# A nanobody against a DUF2508 domain-containing protein

The target is a DUF2508 domain-containing protein from Eubacteriales, and the sequence used may represent only one domain of it. The binding site is mostly helical, with a short loop between helical stretches.

Target sequence: MRRKKDSLYQAKQELLREIEEVKTSLAIAHSNFDNVNDPDLVDSCIYEMTAIQYKYKYLLRRMRQFEGESTPMRSIR

Starting nanobody: DVQLVESGGGLVQPGGSLRLSCAASGDTISSYYMGWYRQAPGKQRELVATIWSSGNTKYADSVKGRFTISRDNAKNTVYLQMNSLRPEDTAVYYCNALDFSGPILLGQYWGQGTLVTVSS

In silico complex, binder last:
């Protein structure tokens, strides 16, 4: 239906915004890791990047699922 | 998959030296962040030394001036030169590798560890 397609489009756009926000957060976390001065904080930086990246992977998985609902797509390997 | 194999551990007297090696296989590690960690019995694992792909290094305060991390990209190997060893340096030493594509962590790998014992 037209209303369902408009709703799916808005939800997809919101997901794309979330993905961009997480990518920005990851770039900042990676920069903090590259420039860490206190060796006691190195592991903290690694854990932070890892956590942000799990969220990023989750959002990408949601995007692939979303694309499957909107348009039949070739499998992503 | 990257496999990391540490070697060079052993028994040494206080004040002695050892050189640990971490040989990597499965991928080239020239762009990897590499680190040495250690874990003594009953203690938390702690960072010892790190080397970024840029060549930048960091050291725990407890080893600064005594240990040197280095890498030889032609041999796909990372080293830890340990001088002026003390009994408190006794631990299992682990090699750690982080594979990045820009800010994206593609993988994190650990070796099996090599035992260093510093005792009279």
């Amino acid at each position: 239906m037209r209303r369902k397609k408009d709703s799916l489009y808005q939800a997809k756009q919101e997901l794309l915004r979330e993905i961009e926000e997480v990518k920005t957060s990851l770039a900042i976390a990676h920069s903090n890791f590259d420039n860490v001065n206190d060796p006691d904080l190195v592991d903290s930086c690694i854990y932070e990047m890892t956590a942000i990246q799990y969220k990023y992977k989750y959002l990408l998985r949601r995007m692939r699922q979303f694309e499957g609902e909107s348009t039949p797509m070739r499998s992503i390997r | 998959d990257v496999q990391l194999v540490e070697s060079g551990g052993g028994l040494v007297q206080p004040g002695g030296s050892l050189r640990l090696s971490c040989a990597a296989s499965g991928d080239t590690i020239s762009s990897y962040y590499m680190g040495w960690y250690r874990q003594a019995p009953g203690k938390q694992r702690e960072l010892v030394a790190t080397i970024w792909s840029s060549g930048n290094t960091k050291y725990a305060d407890s080893v600064k001036g005594r240990f040197t991390i280095s890498r030889d990209n032609a041999k796909n190997t990372v080293y830890l030169q340990m001088n002026s060893l003390r009994p408190e340096d006794t631990a299992v030493y682990y090699c750690n590798a982080l594979d990045f594509s820009g800010p994206i962590l593609l993988g994190q790998y650990w070796g099996q560890g090599t035992l260093v014992t510093v005792s009279s």

Numbering runs sequentially along each chain and follows no antibody scheme. All structures and binding effects here are computed predictions, not measurements.

At the start, the binder's CDR3 lies across the target's helices from L26 to Y56. Binder Y33 and W52 meet target F33 and its neighbors, while binder Y37 in the framework hydrogen-bonds to target D43. Each step mutates the best design so far, called the incumbent.

## CDR3 and the helical face

Step 1 is L98R/F100L, and the predicted grip on the target loosens greatly. In the incumbent, binder L98 rests on target I46, and binder F100 on target H30, F33 and M49. The variant has no reliable pose. A charge beside this largely nonpolar patch could be costly, as could the loss of the ring, but the two effects cannot be separated.

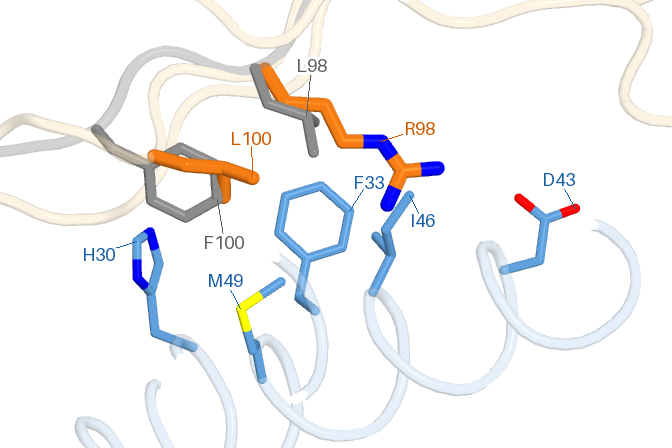
Binder mutations F100L/L98R are laid onto the earlier pose, with old side chains gray, new ones orange, and target H30, F33, D43, I46 and M49 blue. Only one of the repeated predictions is pictured each time, with dashes for its possible hydrogen bonds; a bond that most other predictions lack is treated as absent in the text.

Step 2 is Y59G/G102F/I104T, and of the two designs, the incumbent is predicted to be by far the better binder. Its Y59 only grazes target P39, but its G102 backbone hydrogen-bonds to target H30 and its I104 lies against target Y56. The variant cannot be placed with confidence. Phenylalanine may disturb a turn suited to glycine, and threonine offers less nonpolar surface than isoleucine.

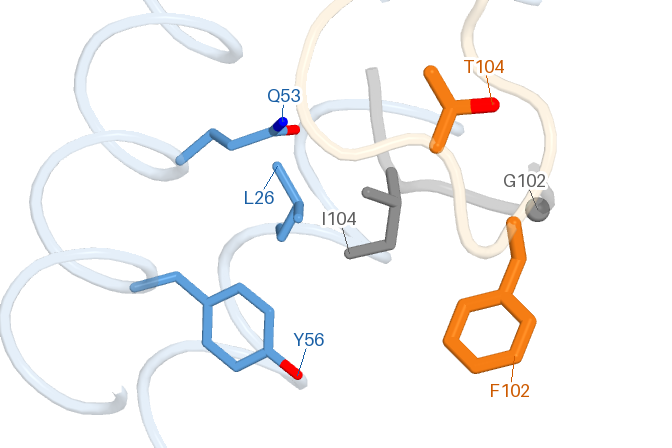
G102F/I104T is laid onto the earlier pose beside target L26, Q53 and Y56.

Step 3 gives the binder L98M/F100Y/L106I, and it falls far short of the incumbent in predicted binding. Binder L106 has no stable contact to lose, but positions 98 and 100 face the patch around target F33, I46 and M49. Again no dependable pose emerges. Even a more flexible chain or an added hydroxyl may spoil a close fit.

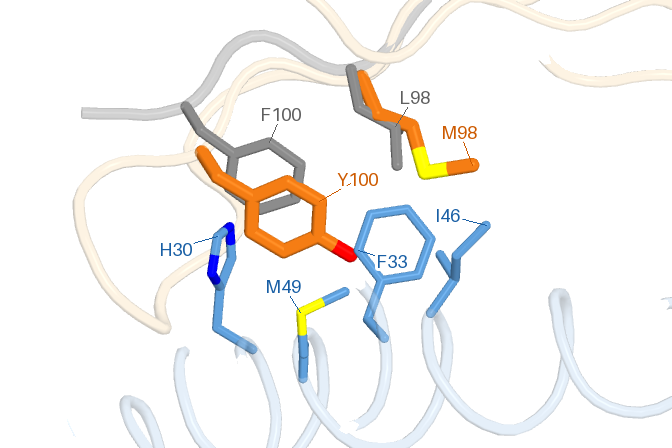
F100Y/L98M is laid onto the earlier pose beside target H30, F33, I46 and M49.

## CDR1, CDR2 and the target's loop

Step 4 applies M34V/Y59E, which favors predicted binding. Binder position 34 in CDR1 has no lasting target contact, and position 59 in CDR2 only brushes target P39, before and after. Nearby, binder Y33 gains packing on target V42, and binder W52 stops packing on target D34 but hydrogen-bonds to the backbone of target F33. The benefit therefore seems indirect. Both mutations are carried forward.

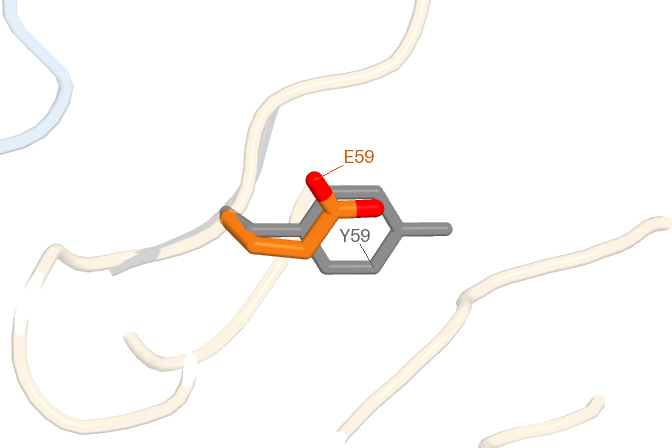
Y59E is shown with no target residue close enough to be drawn.

Step 5 is W52K/S101R, which is expected to bind worse than the incumbent. The binder's tryptophan covers target F33, V36 and V42, whereas lysine concentrates on target D34, with a salt bridge and a backbone hydrogen bond. Position 101 stays out of steady contact. Binder Y33 also leaves target V42 and I46, and binder Y37 loses its hydrogen bond to target D43. The new charge pair apparently does not repay these losses.

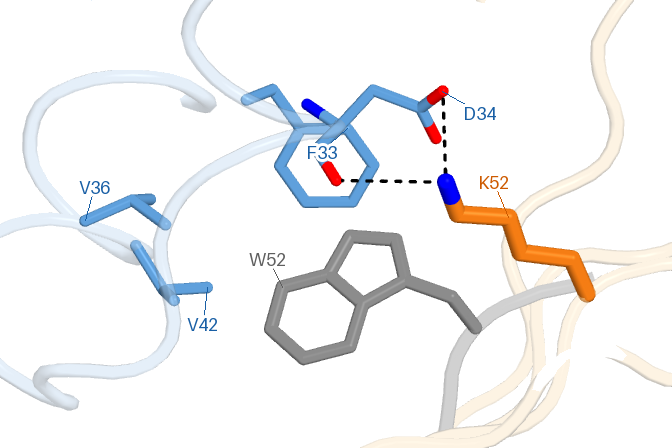
W52K is shown with target F33, D34, V36 and V42.

Step 6 is S31G/W52K/K58L, and the modelled interaction is reinforced. This time binder K52 hydrogen-bonds to the backbone of target D34 and V36. At position 58, lysine packs only on target N37, but leucine spreads over V36, N37 and P39. Position 31 makes no steady contact. Binder Y33 gives up target V42 and I46 for a hydrogen bond to D34, and binder L98 reaches target F33.

Leucine plausibly replaces some of the nonpolar cover lost with tryptophan, which would explain why W52K fares differently here than in step 5. All three mutations enter the incumbent.

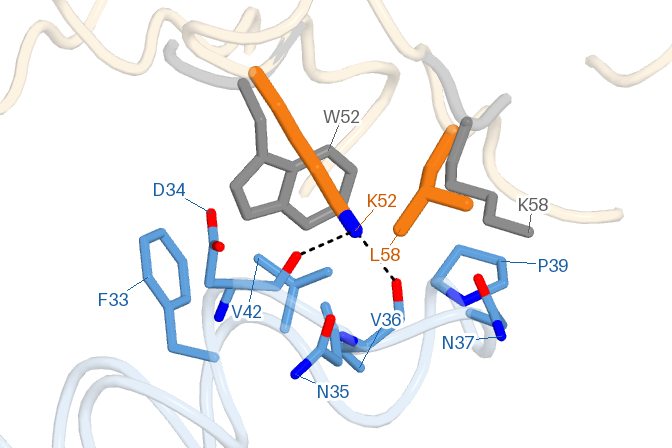
W52K/K58L is shown with target F33, D34, N35, V36, N37, P39 and V42.

## The CDR3 tip and its flanks

Step 7 is P103V/L105W, and the computed hold on the target slackens sharply. Binder P103 sits on target L26 and H30, while valine meets A27 and H30. Tryptophan at 105 keeps the backbone hydrogen bond to target Q53 and adds packing on target T50 and Q53. These contacts alone hardly explain so large a loss. Proline restricts the backbone, so it may help hold the loop in shape.

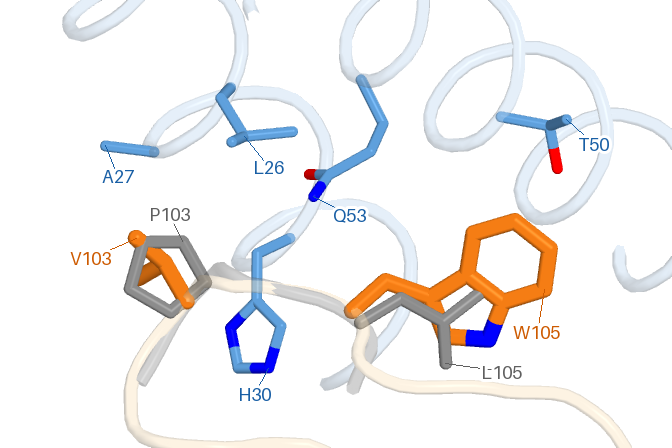
P103V/L105W is shown with target L26, A27, H30, T50 and Q53.

Step 8 is K52L/I104N/Q108L, and between this variant and the incumbent, the prediction strongly favors the incumbent. Leucine at 52 has no side-chain donor for the target's backbone and only skims F33, D34 and V36. Asparagine at 104 leaves target Y56, and its backbone bonds to target Q53 in place of binder L105. Position 108 loses a faint touch on target I46. The pose shifts and binder P103 comes off target L26 and H30, so both CDR2 and CDR3 seem to lose their footing.

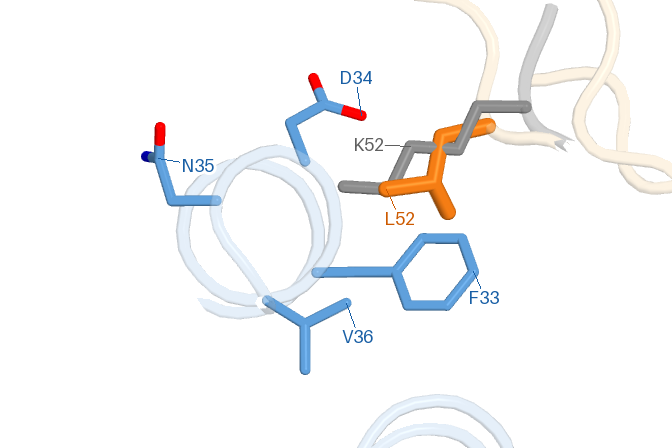
K52L is shown with target F33, D34, N35 and V36.

## The surface around target F33 and P39

In step 9 the binder carries Y33I/L58I and greatly underperforms the incumbent in predicted binding. Isoleucine at 33 still packs on target F33 but lacks tyrosine's hydroxyl, so the hydrogen bond to target D34 disappears. Isoleucine at 58 keeps target V36 and P39 while trading N37 for V42. Binder L98 also loses target F33. Nonpolar character alone appears insufficient for this pair of positions.

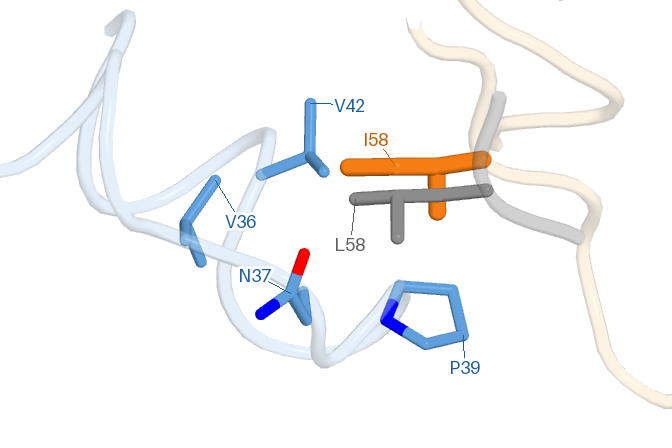
L58I is shown with target V36, N37, P39 and V42.

Step 10 applies F100L/I104P/L105Y, which disfavors predicted binding. Leucine at 100 keeps the same partners as phenylalanine, and proline at 104 keeps target Y56 while adding K23. Tyrosine at 105 only grazes target L26 and Q53, and the backbone bond to Q53 passes to binder L106, which also meets target M49. Binder P103 loses target L26. The rearranged loop probably fits less well, although the smaller side chain at 100 may contribute.

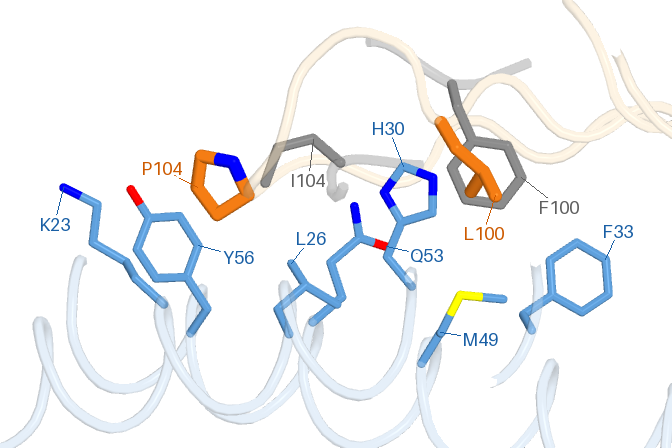
F100L/I104P is shown with target K23, L26, H30, F33, M49, Q53 and Y56.

Step 11 is L58F/P103S, which is predicted to bind far worse than the incumbent. It replaces the binder's leucine on the target's loop and its proline on target L26 and H30, and no trustworthy pose results. Phenylalanine may be too bulky for the loop, while serine supplies neither the rigidity nor the nonpolar ring of proline.

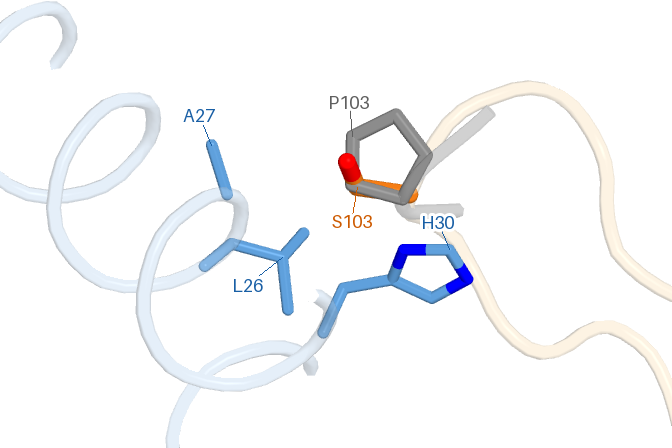
P103S is shown with target L26, A27 and H30.

Step 12 is T50S/L98F, and the computed interaction is severely undermined. Binder position 50 has no stable contact in either form. Phenylalanine at 98 keeps target I46 but loses F33, and the pose moves. Binder Y33 exchanges its bond to target D34 for packing on V42 and I46, binder L58 loses target V36, and binder P103 loses target L26. The larger ring may be pushing the binder out of position.

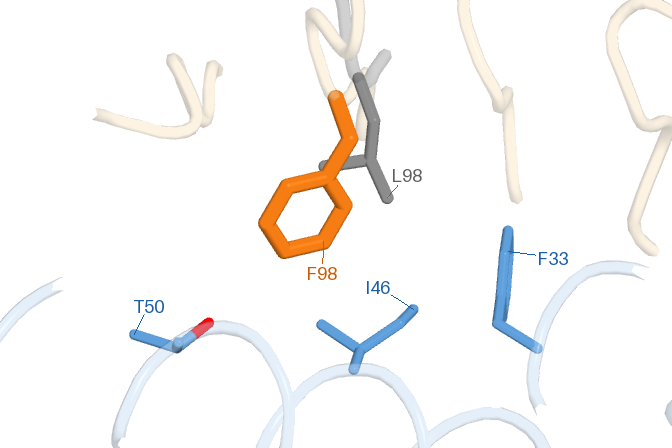
L98F is shown with target F33, I46 and T50.

## The edges of CDR2 and CDR3

Step 13 is T57A/L58K/E59Y, and the predicted grip weakens greatly. Binder position 57 remains without steady contact, and position 59 loses its light touch on target P39. Lysine at 58 replaces leucine's packing with hydrogen bonds to target N37 and the V36 backbone. Binder K52 lets go of that backbone and forms a salt bridge with target D34. These polar contacts seem a poor exchange for covering the loop, since charged groups must shed water to make them.

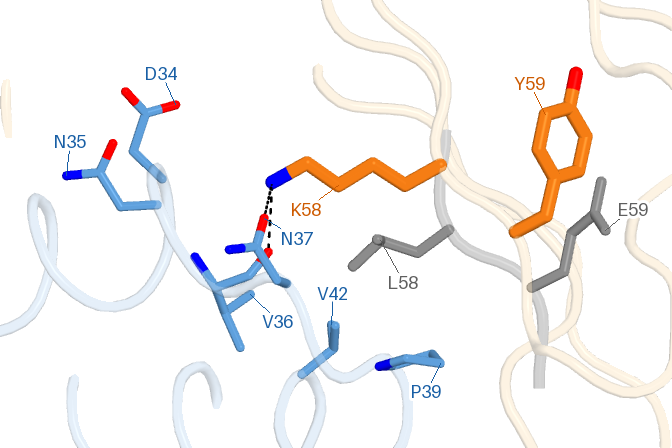
L58K/E59Y is shown with target D34, N35, V36, N37, P39 and V42.

Step 14 is N56S/Q108D, and of the two designs, the variant is the better predicted binder. Binder position 56 in CDR2 has no steady contact before or after, and position 108 in CDR3 merely loses its marginal touch on target I46. The contacts do not explain the gain. Both mutations join the incumbent.

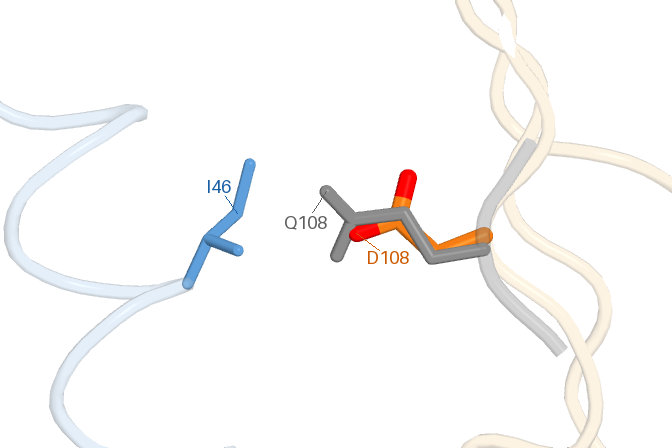
Q108D is shown with target I46.

Step 15 gives the binder L58K/L105I, and it trails the incumbent in modelled binding. Isoleucine at 105 preserves the backbone bond to target Q53, and binder I104 gains target L26. Lysine at 58 repeats the exchange of step 13, and binder K52 again trades the target V36 backbone for a salt bridge with D34. Binder Y33 also loses target D34. The repetition suggests that the loop prefers leucine at 58, though neither step changes that position alone.

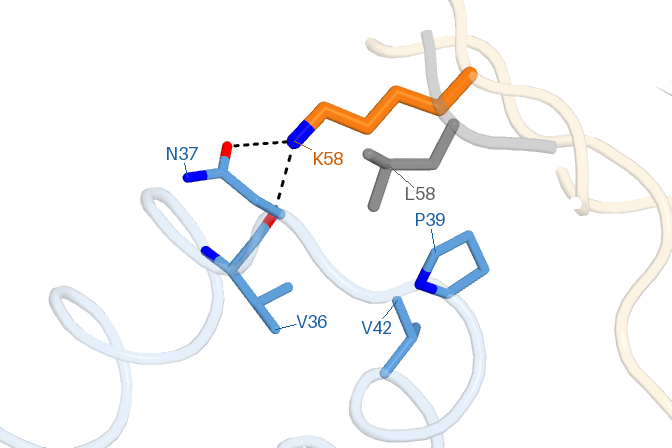
L58K is shown with target V36, N37, P39 and V42.

Step 16 applies K52A/F100W/L105Y, which strongly disfavors predicted binding. Alanine cannot make the binder lysine's bonds to the backbone of target D34 and V36. Tryptophan may crowd the patch at target H30, F33 and M49, and tyrosine may disturb the backbone bond to target Q53. With no reliable pose, these explanations remain tentative.

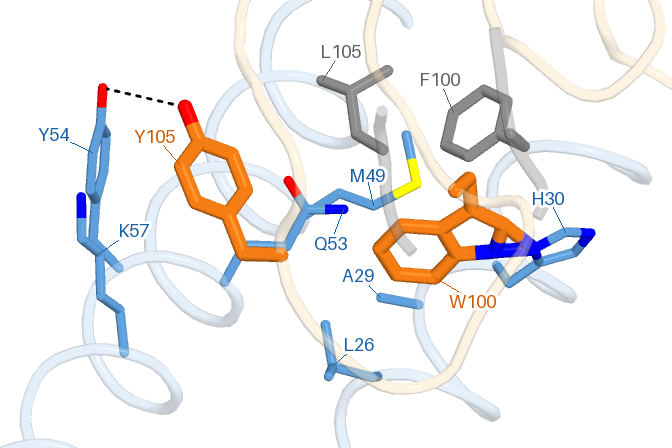
F100W/L105Y is shown with target L26, A29, H30, M49, Q53, Y54 and K57.

## The whole interface

The best design is the one from step 14, which carries S31G/M34V/W52K/N56S/K58L/Y59E/Q108D. It is predicted to bind far better than the start, and its modelled interface is moderately confident.

Final nanobody: DVQLVESGGGLVQPGGSLRLSCAASGDTISGYYVGWYRQAPGKQRELVATIKSSGSTLEADSVKGRFTISRDNAKNTVYLQMNSLRPEDTAVYYCNALDFSGPILLGDYWGQGTLVTVSS

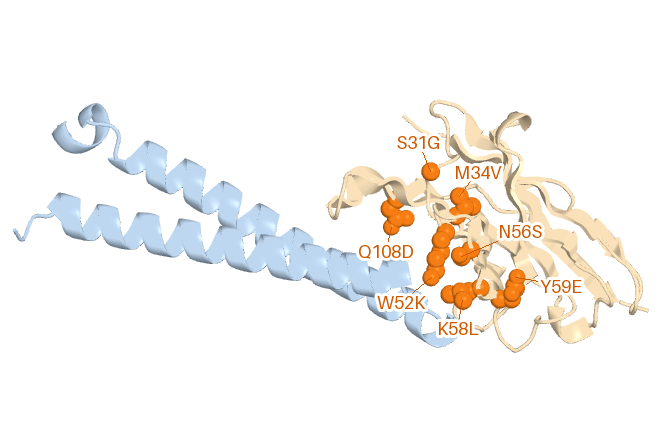
The final complex shows the target in pale blue, the binder in pale orange, and side chains that differ from the start as orange spheres.

On the helices, the predictions favor keeping the central part of CDR3 as it began. That means leucine at binder position 98 against target I46, phenylalanine at 100 over target H30, F33 and M49, proline at 103 on target L26, A27 and H30, and isoleucine at 104 against target Y56. The backbones of binder G102 and L105 bond to target H30 and Q53.

Around the loop, they favor tyrosine at binder position 33 for target F33 and D34, and lysine at 52 bonding to the target's backbone, paired with leucine at 58 over target V36, N37 and P39. In the framework, binder Y37 bonds to target D43 and binder L47 packs on target V42. Binder D61 lies near target D40, a possible repulsion that remains untested.

Because mutations came in groups, the preferences at single positions are inferences. The predictions argue against adding bulk or charge at 98, replacing the residues at 100 and 103, removing the hydrogen-bond donors at 33 and 52, and giving up leucine's packing at 58 for polar contacts.